Designing a minibinder against a DUF2470 domain-containing protein

A methionine with histidines for neighbours marks the site considered here, a helical surface on a DUF2470 domain-containing protein from Cyanophyceae. Leucine, isoleucine and valine add to its nonpolar character, and acidic and basic side chains lie nearby.

The target sequence, which may be one domain of the protein, is: MSEPITTTISDRICKHMNEDHSEAIVLYAKVFGNTPEAETAQMINIDPEGMNLSVQIKGETIPIRVTFDHPLKDAEDAHHTLIDMVKQARKS

The starting design, a minibinder of 88 residues, is: EEEIELIEELVWKLLWYIAEGKSPKEAKKLLKKLIKILRRSGNKEAKKLVIRVVRYFLLSNDGGEGEEELEELIELLEELLEEEEEEE

Predicted complex (target, then binder):
């Protein structure tokens, strides 16, 4: 099933990532958001061009935007891209 | 539609556990659950979705753990789809 990135799809992806993969979100901020001091992070939303993260550094929360290397076509592409990115972040 | 959403959620959880490599027991539990649901499903679109998603993951995966189990899942689903087409 191929669905565009709606608010509903974004909320579902963010819920899953925040509940089960919070460490991956920190890696996205560190590696792709160029924020190596990130301590914790939450995914706020995702759209075809990127994702917005809320990142905590030394007790402060800052917004970080991570852009994708291609526009996401649908939810399937979003899941593949996020998995590819965490695998890349761990290898680097 | 509700069945497809459940199956999609389980597939992505499975692939995430494998990609992170930190919960092999949970990955195996999810695989067994997914196989069970897909065997009982009359939804060809759900099986095709799983095949497409898992194949794409395997193409991007460089020698990852769980590769053989995922290939077996694909073969099983292809077999199930052939049986369903014969019954139509």
């Amino acid at each position: 099933m191929s669905e565009p990135i709606t608010t509903t799809i974004s909320d579902r992806i963010c819920k899953h990532m925040n509940e089960d993969h919070s460490e991956a979100i920190v890696l996205y901020a560190k590696v792709f958001g160029n924020t190596p001091e990130a301590e914790t992070a939450q995914m706020i939303n995702i759209d075809p061009e990127g994702m917005n993260l809320s990142v905590q550094i030394k007790g402060e929360t800052i917004p970080i935007r991570v852009t994708f290397d291609h526009p996401l076509k649908d939810a399937e592409d979003a899941h593949h891209t996020l998995i590819d990115m965490v695998k890349q972040a761990r290898k680097s | 539609e509700e069945e497809i959403e459940l199956i999609e959620e389980l597939v992505w959880k499975l692939l995430w556990y494998i990609a992170e490599g930190k919960s092999p027991k949970e990955a195996k539990k999810l695989l067994k659950k997914l196989i069970k649901i897909l065997r009982r499903s009359g939804n060809k679109e759900a099986k095709k979705l799983v095949i497409r998603v898992v194949r794409y993951f395997l193409l991007s995966n460089d020698g990852g753990e769980g590769e053989e189990e995922l290939e077996e899942l694909i073969e099983l689903l292809e077999e199930l789809l052939e049986e369903e087409e014969e019954e139509e």

Nothing here is measured: the structures are computed, and every effect on binding is judged from how a structure prediction model scores the interface.

At the start, the binder meets the target with its first and third helices. From the first, W12 and W16 lie against the target, both touching its I83, and E20 hydrogen bonds to its H21. From the third, R52 forms a salt bridge with target E76, while Y56 and F57 rest on target H80 and I83 respectively. Each step makes one or more replacements in the working design, the best binder so far.

What happens when the binder takes E5Q+W16T, both in its first helix? The result is inferior by the score, and the starting design stays. Binder E5 only grazes target R12, but W16 spreads across target M17, H21, A24, L82, I83 and V86. The variant cannot be placed on the target with confidence. Threonine is probably too short to cover that patch, though this step cannot separate the two replacements.

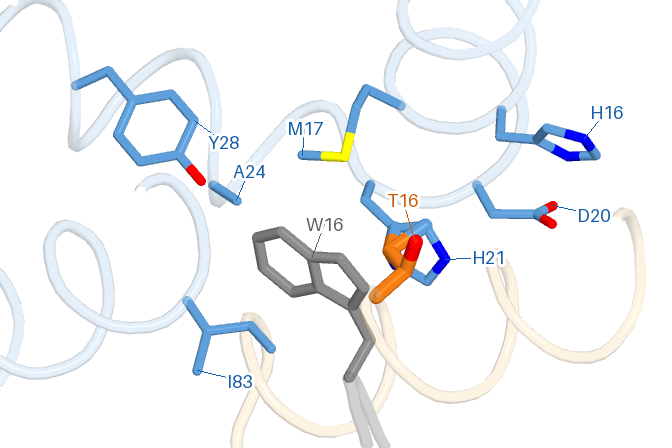
W16T is shown near target M17, H21, A24 and I83, with the old side chain in gray, the new one in orange and the target's residues in blue. Only one of the repeated predictions is pictured each time, with dashes for its possible hydrogen bonds; only those that persist from model to model count as bonds in the text.

How does W12G fare, one turn back along that helix? It is inferior by the score and is set aside. The binder's tryptophan lies against target E76, H79, H80 and I83, and with glycine no reliable arrangement of the complex emerges. Glycine offers no side chain to pack and tends to loosen helices, so either effect could be responsible.

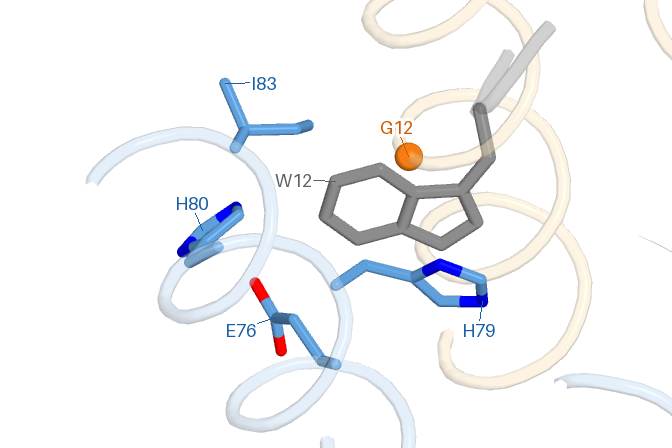
W12G is shown with target E76, H79, H80 and I83.

What about E20Y, at the end of the first helix? By the score, this variant is inferior, and the glutamate stays. Binder E20 leans on target H21 and hydrogen bonds to it, and also has a backbone hydrogen bond with target R90. The tyrosine version has no trustworthy placement. A flexible carboxylate plausibly meets the histidine in a way that a bulky ring cannot.

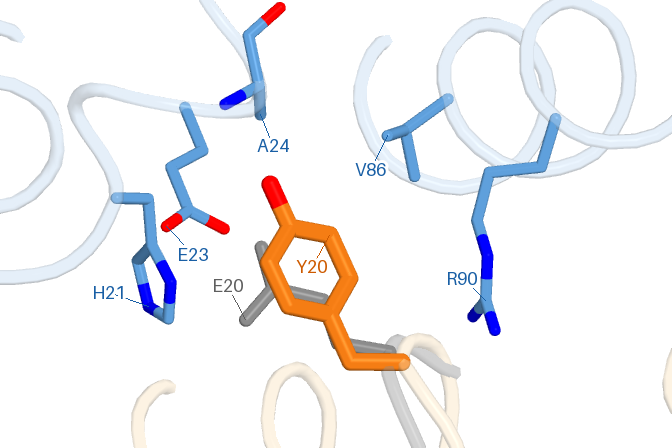
E20Y appears beside target H21, E23, A24, V86 and R90.

What does K13G do in the middle of the same helix? It is far superior by the score and becomes the working design. Binder K13 rests against target H16, whereas G13 makes no lasting contact, so the contacts alone do not explain the gain. One possibility is that removing a long, charged side chain lets the helix settle more comfortably against the target.

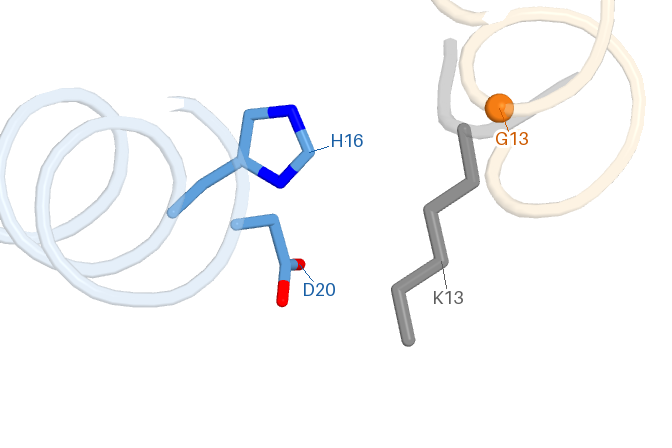
K13G is drawn with target H16 and D20.

Turning to the third helix, how does F57M compare? It proves far inferior by the score and is dropped. In the working design, binder F57 lies against target I83 and K87, with a backbone hydrogen bond to the latter. With methionine, the binder's position becomes uncertain. Both side chains are nonpolar, which suggests that the breadth and rigidity of the ring matter.

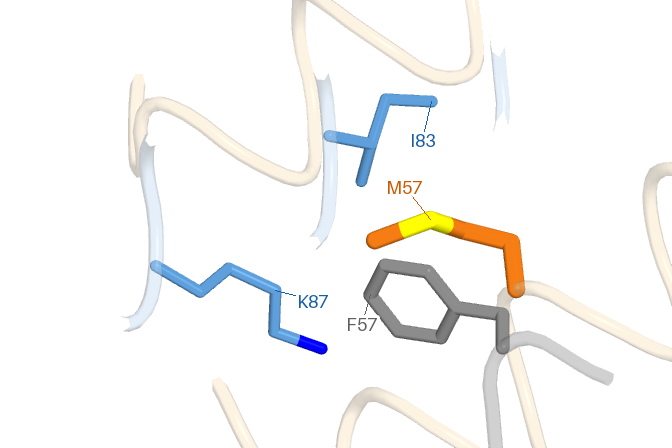
F57M is shown next to target I83 and K87.

And if the binder carries E20F? The score rates it far inferior, so E20 remains. Phenylalanine has no side-chain group to replace the glutamate's hydrogen bond with target H21, and no dependable complex is predicted. Taken with the tyrosine result, this suggests that the position suits an acidic partner for the histidine more than an aromatic ring.

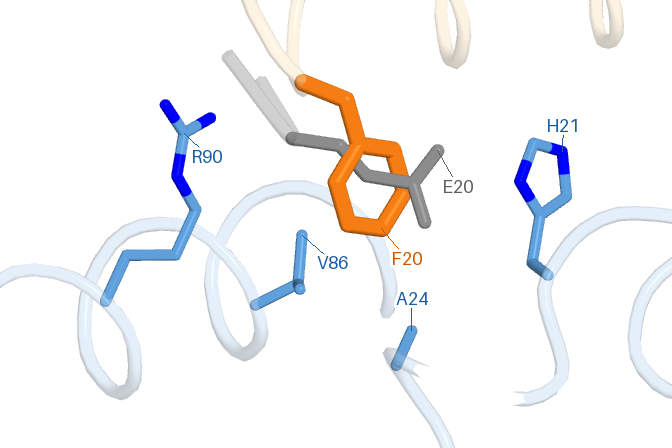
E20F is seen with target H21, A24, V86 and R90.

What follows from A19G, which removes a single methyl group from the first helix? The design is far inferior by the score, and alanine is kept. Binder A19 touches target K87 and makes a backbone hydrogen bond with target R90, while the glycine variant finds no convincing placement. Alanine may both fill a small space and hold the helix end in shape for that bond.

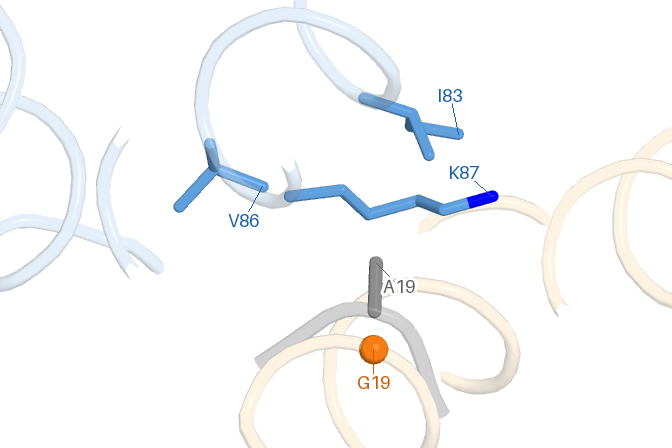
A19G is drawn alongside target I83, V86 and K87.

Where does F57G leave the binder? Far inferior by the score, so it is not carried forward. Binder G57 keeps none of the phenylalanine's contacts with target I83 and K87. Along the same helix, V53 leaves target H80 and S60 loses its hydrogen bond to target K87. A new salt bridge from binder E5 to target R12 evidently does not compensate. The ring seems to help seat the whole third helix.

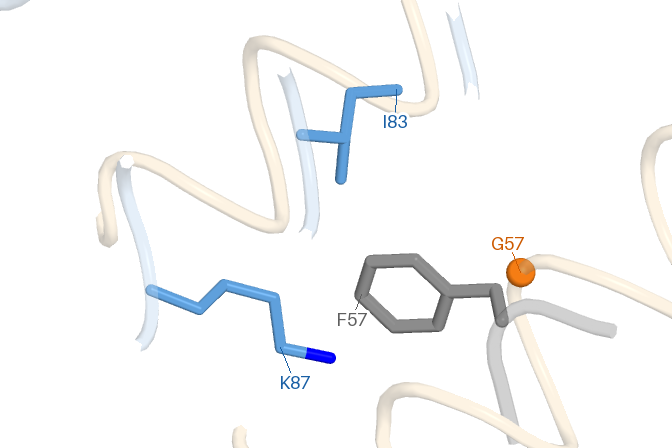
F57G appears with target I83 and K87.

What is the effect of G21N, in the loop after the first helix? This variant comes out far inferior by the score, and glycine stays. Either residue only brushes target R90, yet binder V53 and S60 lose their respective contacts with target H80 and K87. Glycine allows unusual backbone angles, so an altered turn might shift the helices, but the local contacts do not establish this.

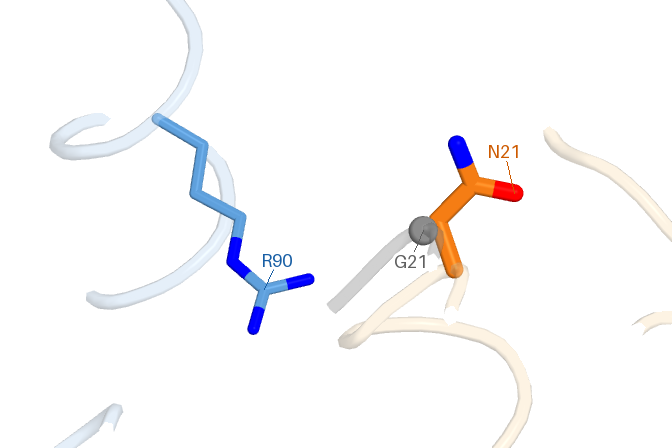
G21N is shown near target R90.

What happens when both contacting helices change, with W12F+Y56R? The pair is superior by the score and enters the working design. Binder F12 keeps the tryptophan's contacts with target H79, H80 and I83 but lets go of E76. Binder R56 still rests on target H80 and trades the tyrosine's hydrogen bond to target D84 for packing and a salt bridge with target D77. That charge pairing is chemically attractive, but neither replacement can be credited alone. The gain comes even though binder E8 now sits near the similarly charged target E76.

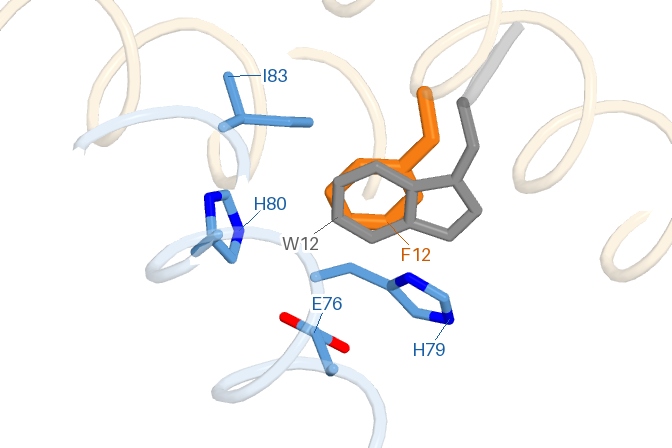
W12F is shown among target E76, H79, H80 and I83.

How does the binder respond to K36R, in its second helix? The two versions are about level by the score, and K36 is retained. Neither lysine nor arginine has a steady contact with the target, and exchanging one positive residue for another away from the interface would be expected to matter little.

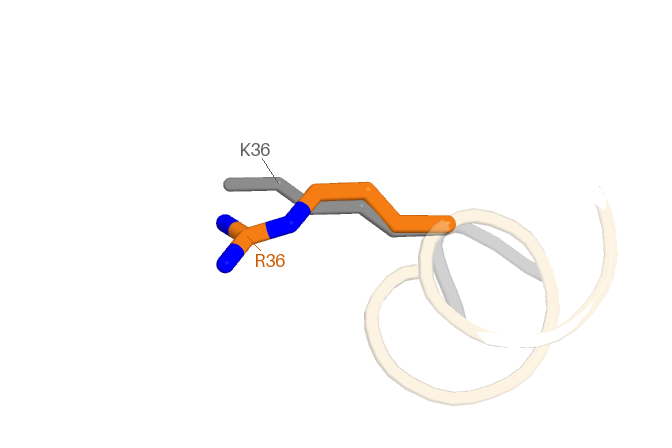
K36R is shown with no target residue close enough to be drawn.

What comes of W16H+F57Y? The outcome is far inferior by the score, and neither replacement is kept. Binder H16 still meets target M17, H21, L82 and I83, but lacks the tryptophan's reach to V86. Binder Y57 holds on to target I83 and loses K87, while binder L15 gains a contact with target I83. Both replacements bring more polar groups to a largely nonpolar patch, a plausible cost that cannot be divided between them.

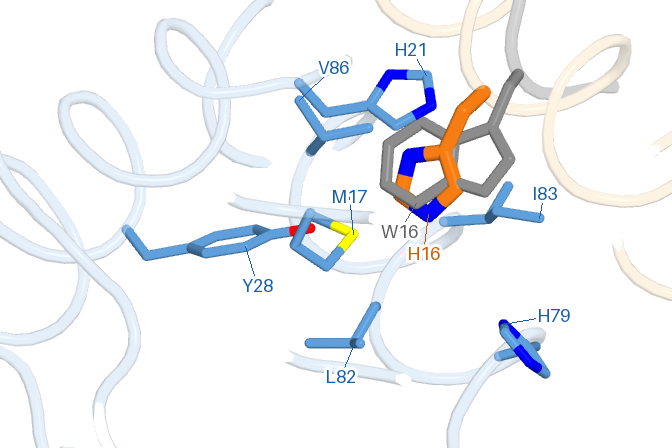
W16H is drawn with target M17, H21, L82, I83 and V86.

Suppose the third helix takes R56H: what then? By the score it is far inferior, and arginine stays. Binder R56 lies along target D77 and H80 and forms a salt bridge with the aspartate, whereas the histidine variant cannot be reliably positioned. Histidine is shorter and mostly uncharged at neutral pH, so it probably lacks both the reach and the charge for that pairing.

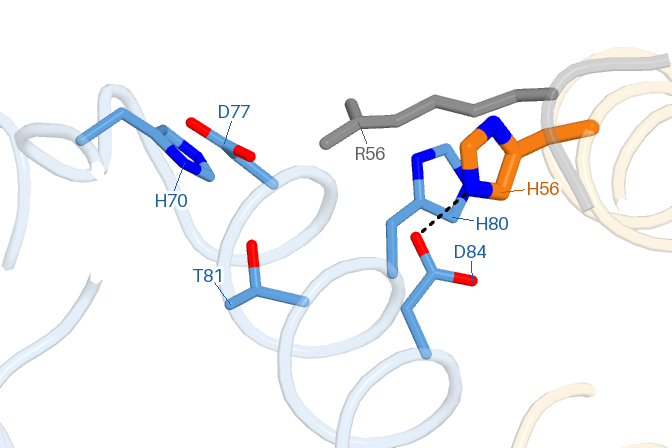
R56H appears near target D77, H80 and D84.

How does W16M turn out in the first helix? It is superior by the score, and the working design adopts it. Binder M16 keeps the contacts with target M17, H21, I83 and V86, giving up L82. Elsewhere, binder E8 now touches target H79, and binder E9 packs against and hydrogen bonds to target H16, while binder F12 and V53 leave target H80. A flexible nonpolar chain may let the helix adjust while still covering the patch. That reading also fits the shorter, more polar threonine and histidine, although each is tried only alongside another replacement.

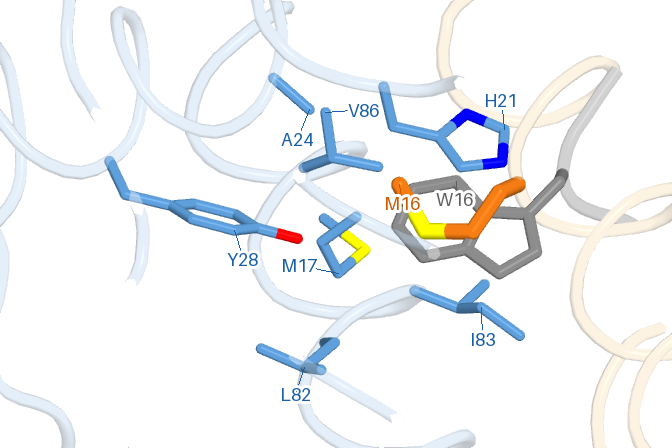
W16M is shown with target M17, H21, L82, I83 and V86.

What does G13K+M16W do, restoring two starting residues in this new setting? The combination is far inferior by the score, so G13 and M16 stay. Binder G13 skims target H16 and H21, while K13 finds no steady partner. Binder W16 adds target A24 and L82 to the methionine's contacts, binder F12 and V53 regain target H80, and binder S60 hydrogen bonds to target D84. However, binder E8 and E9 lose their hold on target H79 and H16. The result agrees with the earlier single replacements at these positions, and shows that a wider footprint need not mean stronger predicted binding.

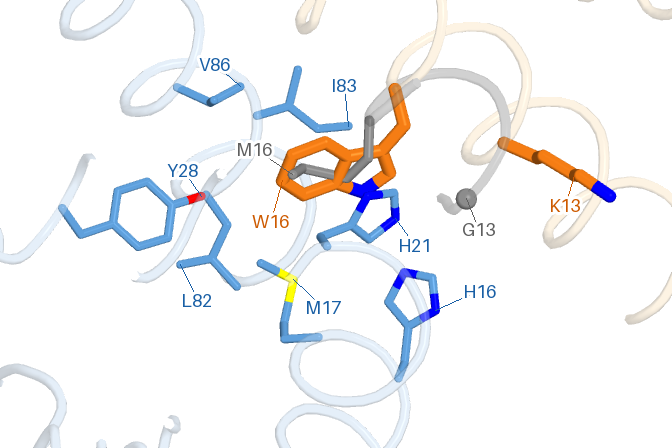
G13K+M16W is drawn with target H16, M17, H21, L82, I83 and V86.

What should we expect from F12M+R52V, one in each contacting helix? The score places it far inferior, and the working design is unchanged. Binder F12 by now nestles among target H16, M17, H79, L82 and I83, of which M12 retains only H79. Binder V52 has no lasting contact to replace the arginine's salt bridge with target E76. Hydrogen bonds from binder E9 to target H16 and from binder R56 to target H80 also vanish. The lost ring, the lost charge or both could account for the decline.

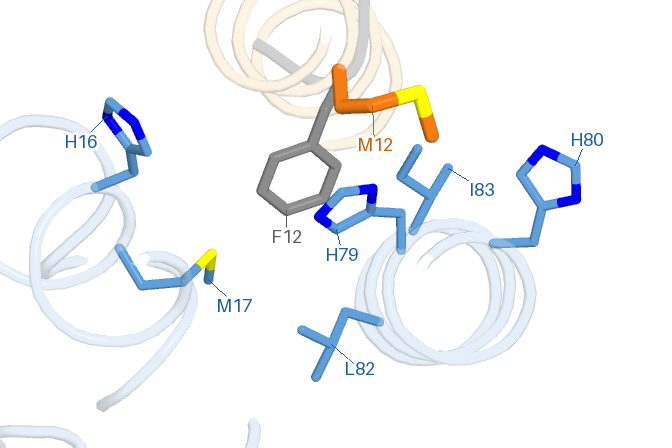
F12M is seen beside target H16, M17, H79, L82 and I83.

And how does E9A compare, earlier in the first helix? It is roughly equal by the score, and E9 stays. The binder's glutamate rests on target H16 and hydrogen bonds to it, while alanine scarcely reaches it. That bond apparently adds little, perhaps because water competes for it or because alanine's preference for helices offsets the loss.

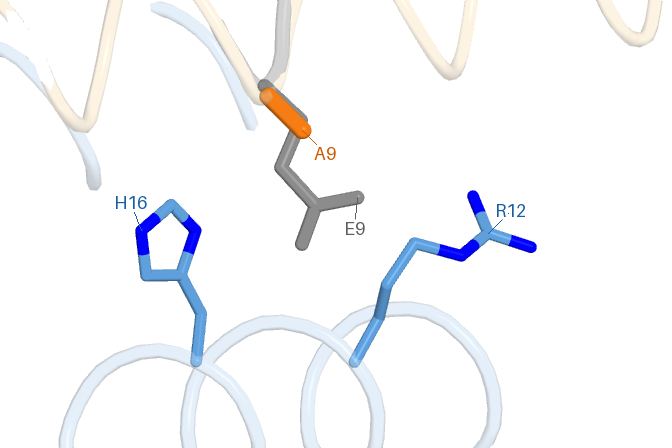
E9A is shown with target R12 and H16.

The best design overall carries W12F+K13G+W16M+Y56R. It is far superior to the start by the score, and its interface is predicted with confidence.

Its sequence is: EEEIELIEELVFGLLMYIAEGKSPKEAKKLLKKLIKILRRSGNKEAKKLVIRVVRRFLLSNDGGEGEEELEELIELLEELLEEEEEEE

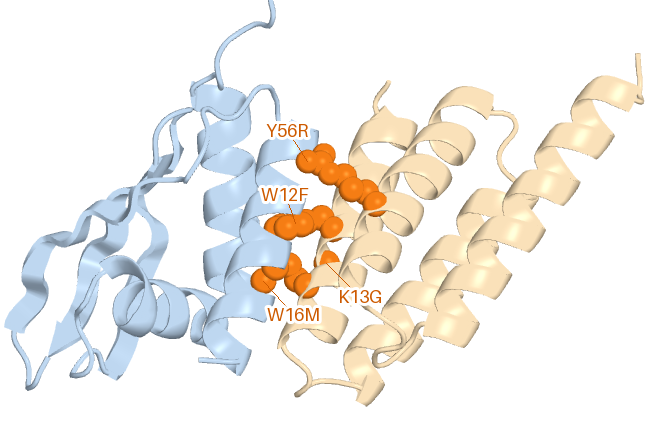
The whole final complex is shown with the target in pale blue, the binder in pale orange and the side chains that differ from the start as orange spheres.

What, then, does this target want from a binder? The predictions favor well-fitted nonpolar cover over target M17, L82, I83 and V86. The binder supplies it with a flexible methionine at position 16 and aromatic rings at 12 and 57, helped by L15. They also favor particular small residues in the binder: glycine at 13, alanine at 19 against target K87, and glycine in the loop at 21.

Around that core, the favored design pairs binder E20 with target H21 and binder R56 with target D77. Binder R52 pairs with target E76, though its separate contribution is untested. Binder positions 9 and 36 tolerate the replacements tried. For predicted binding, the things to avoid in the binder are glycine at 12, 19 or 57, methionine at 57, lysine at 13, aromatic rings at 20, asparagine at 21 and histidine at 56, and, less certainly, a short or polar side chain at 16.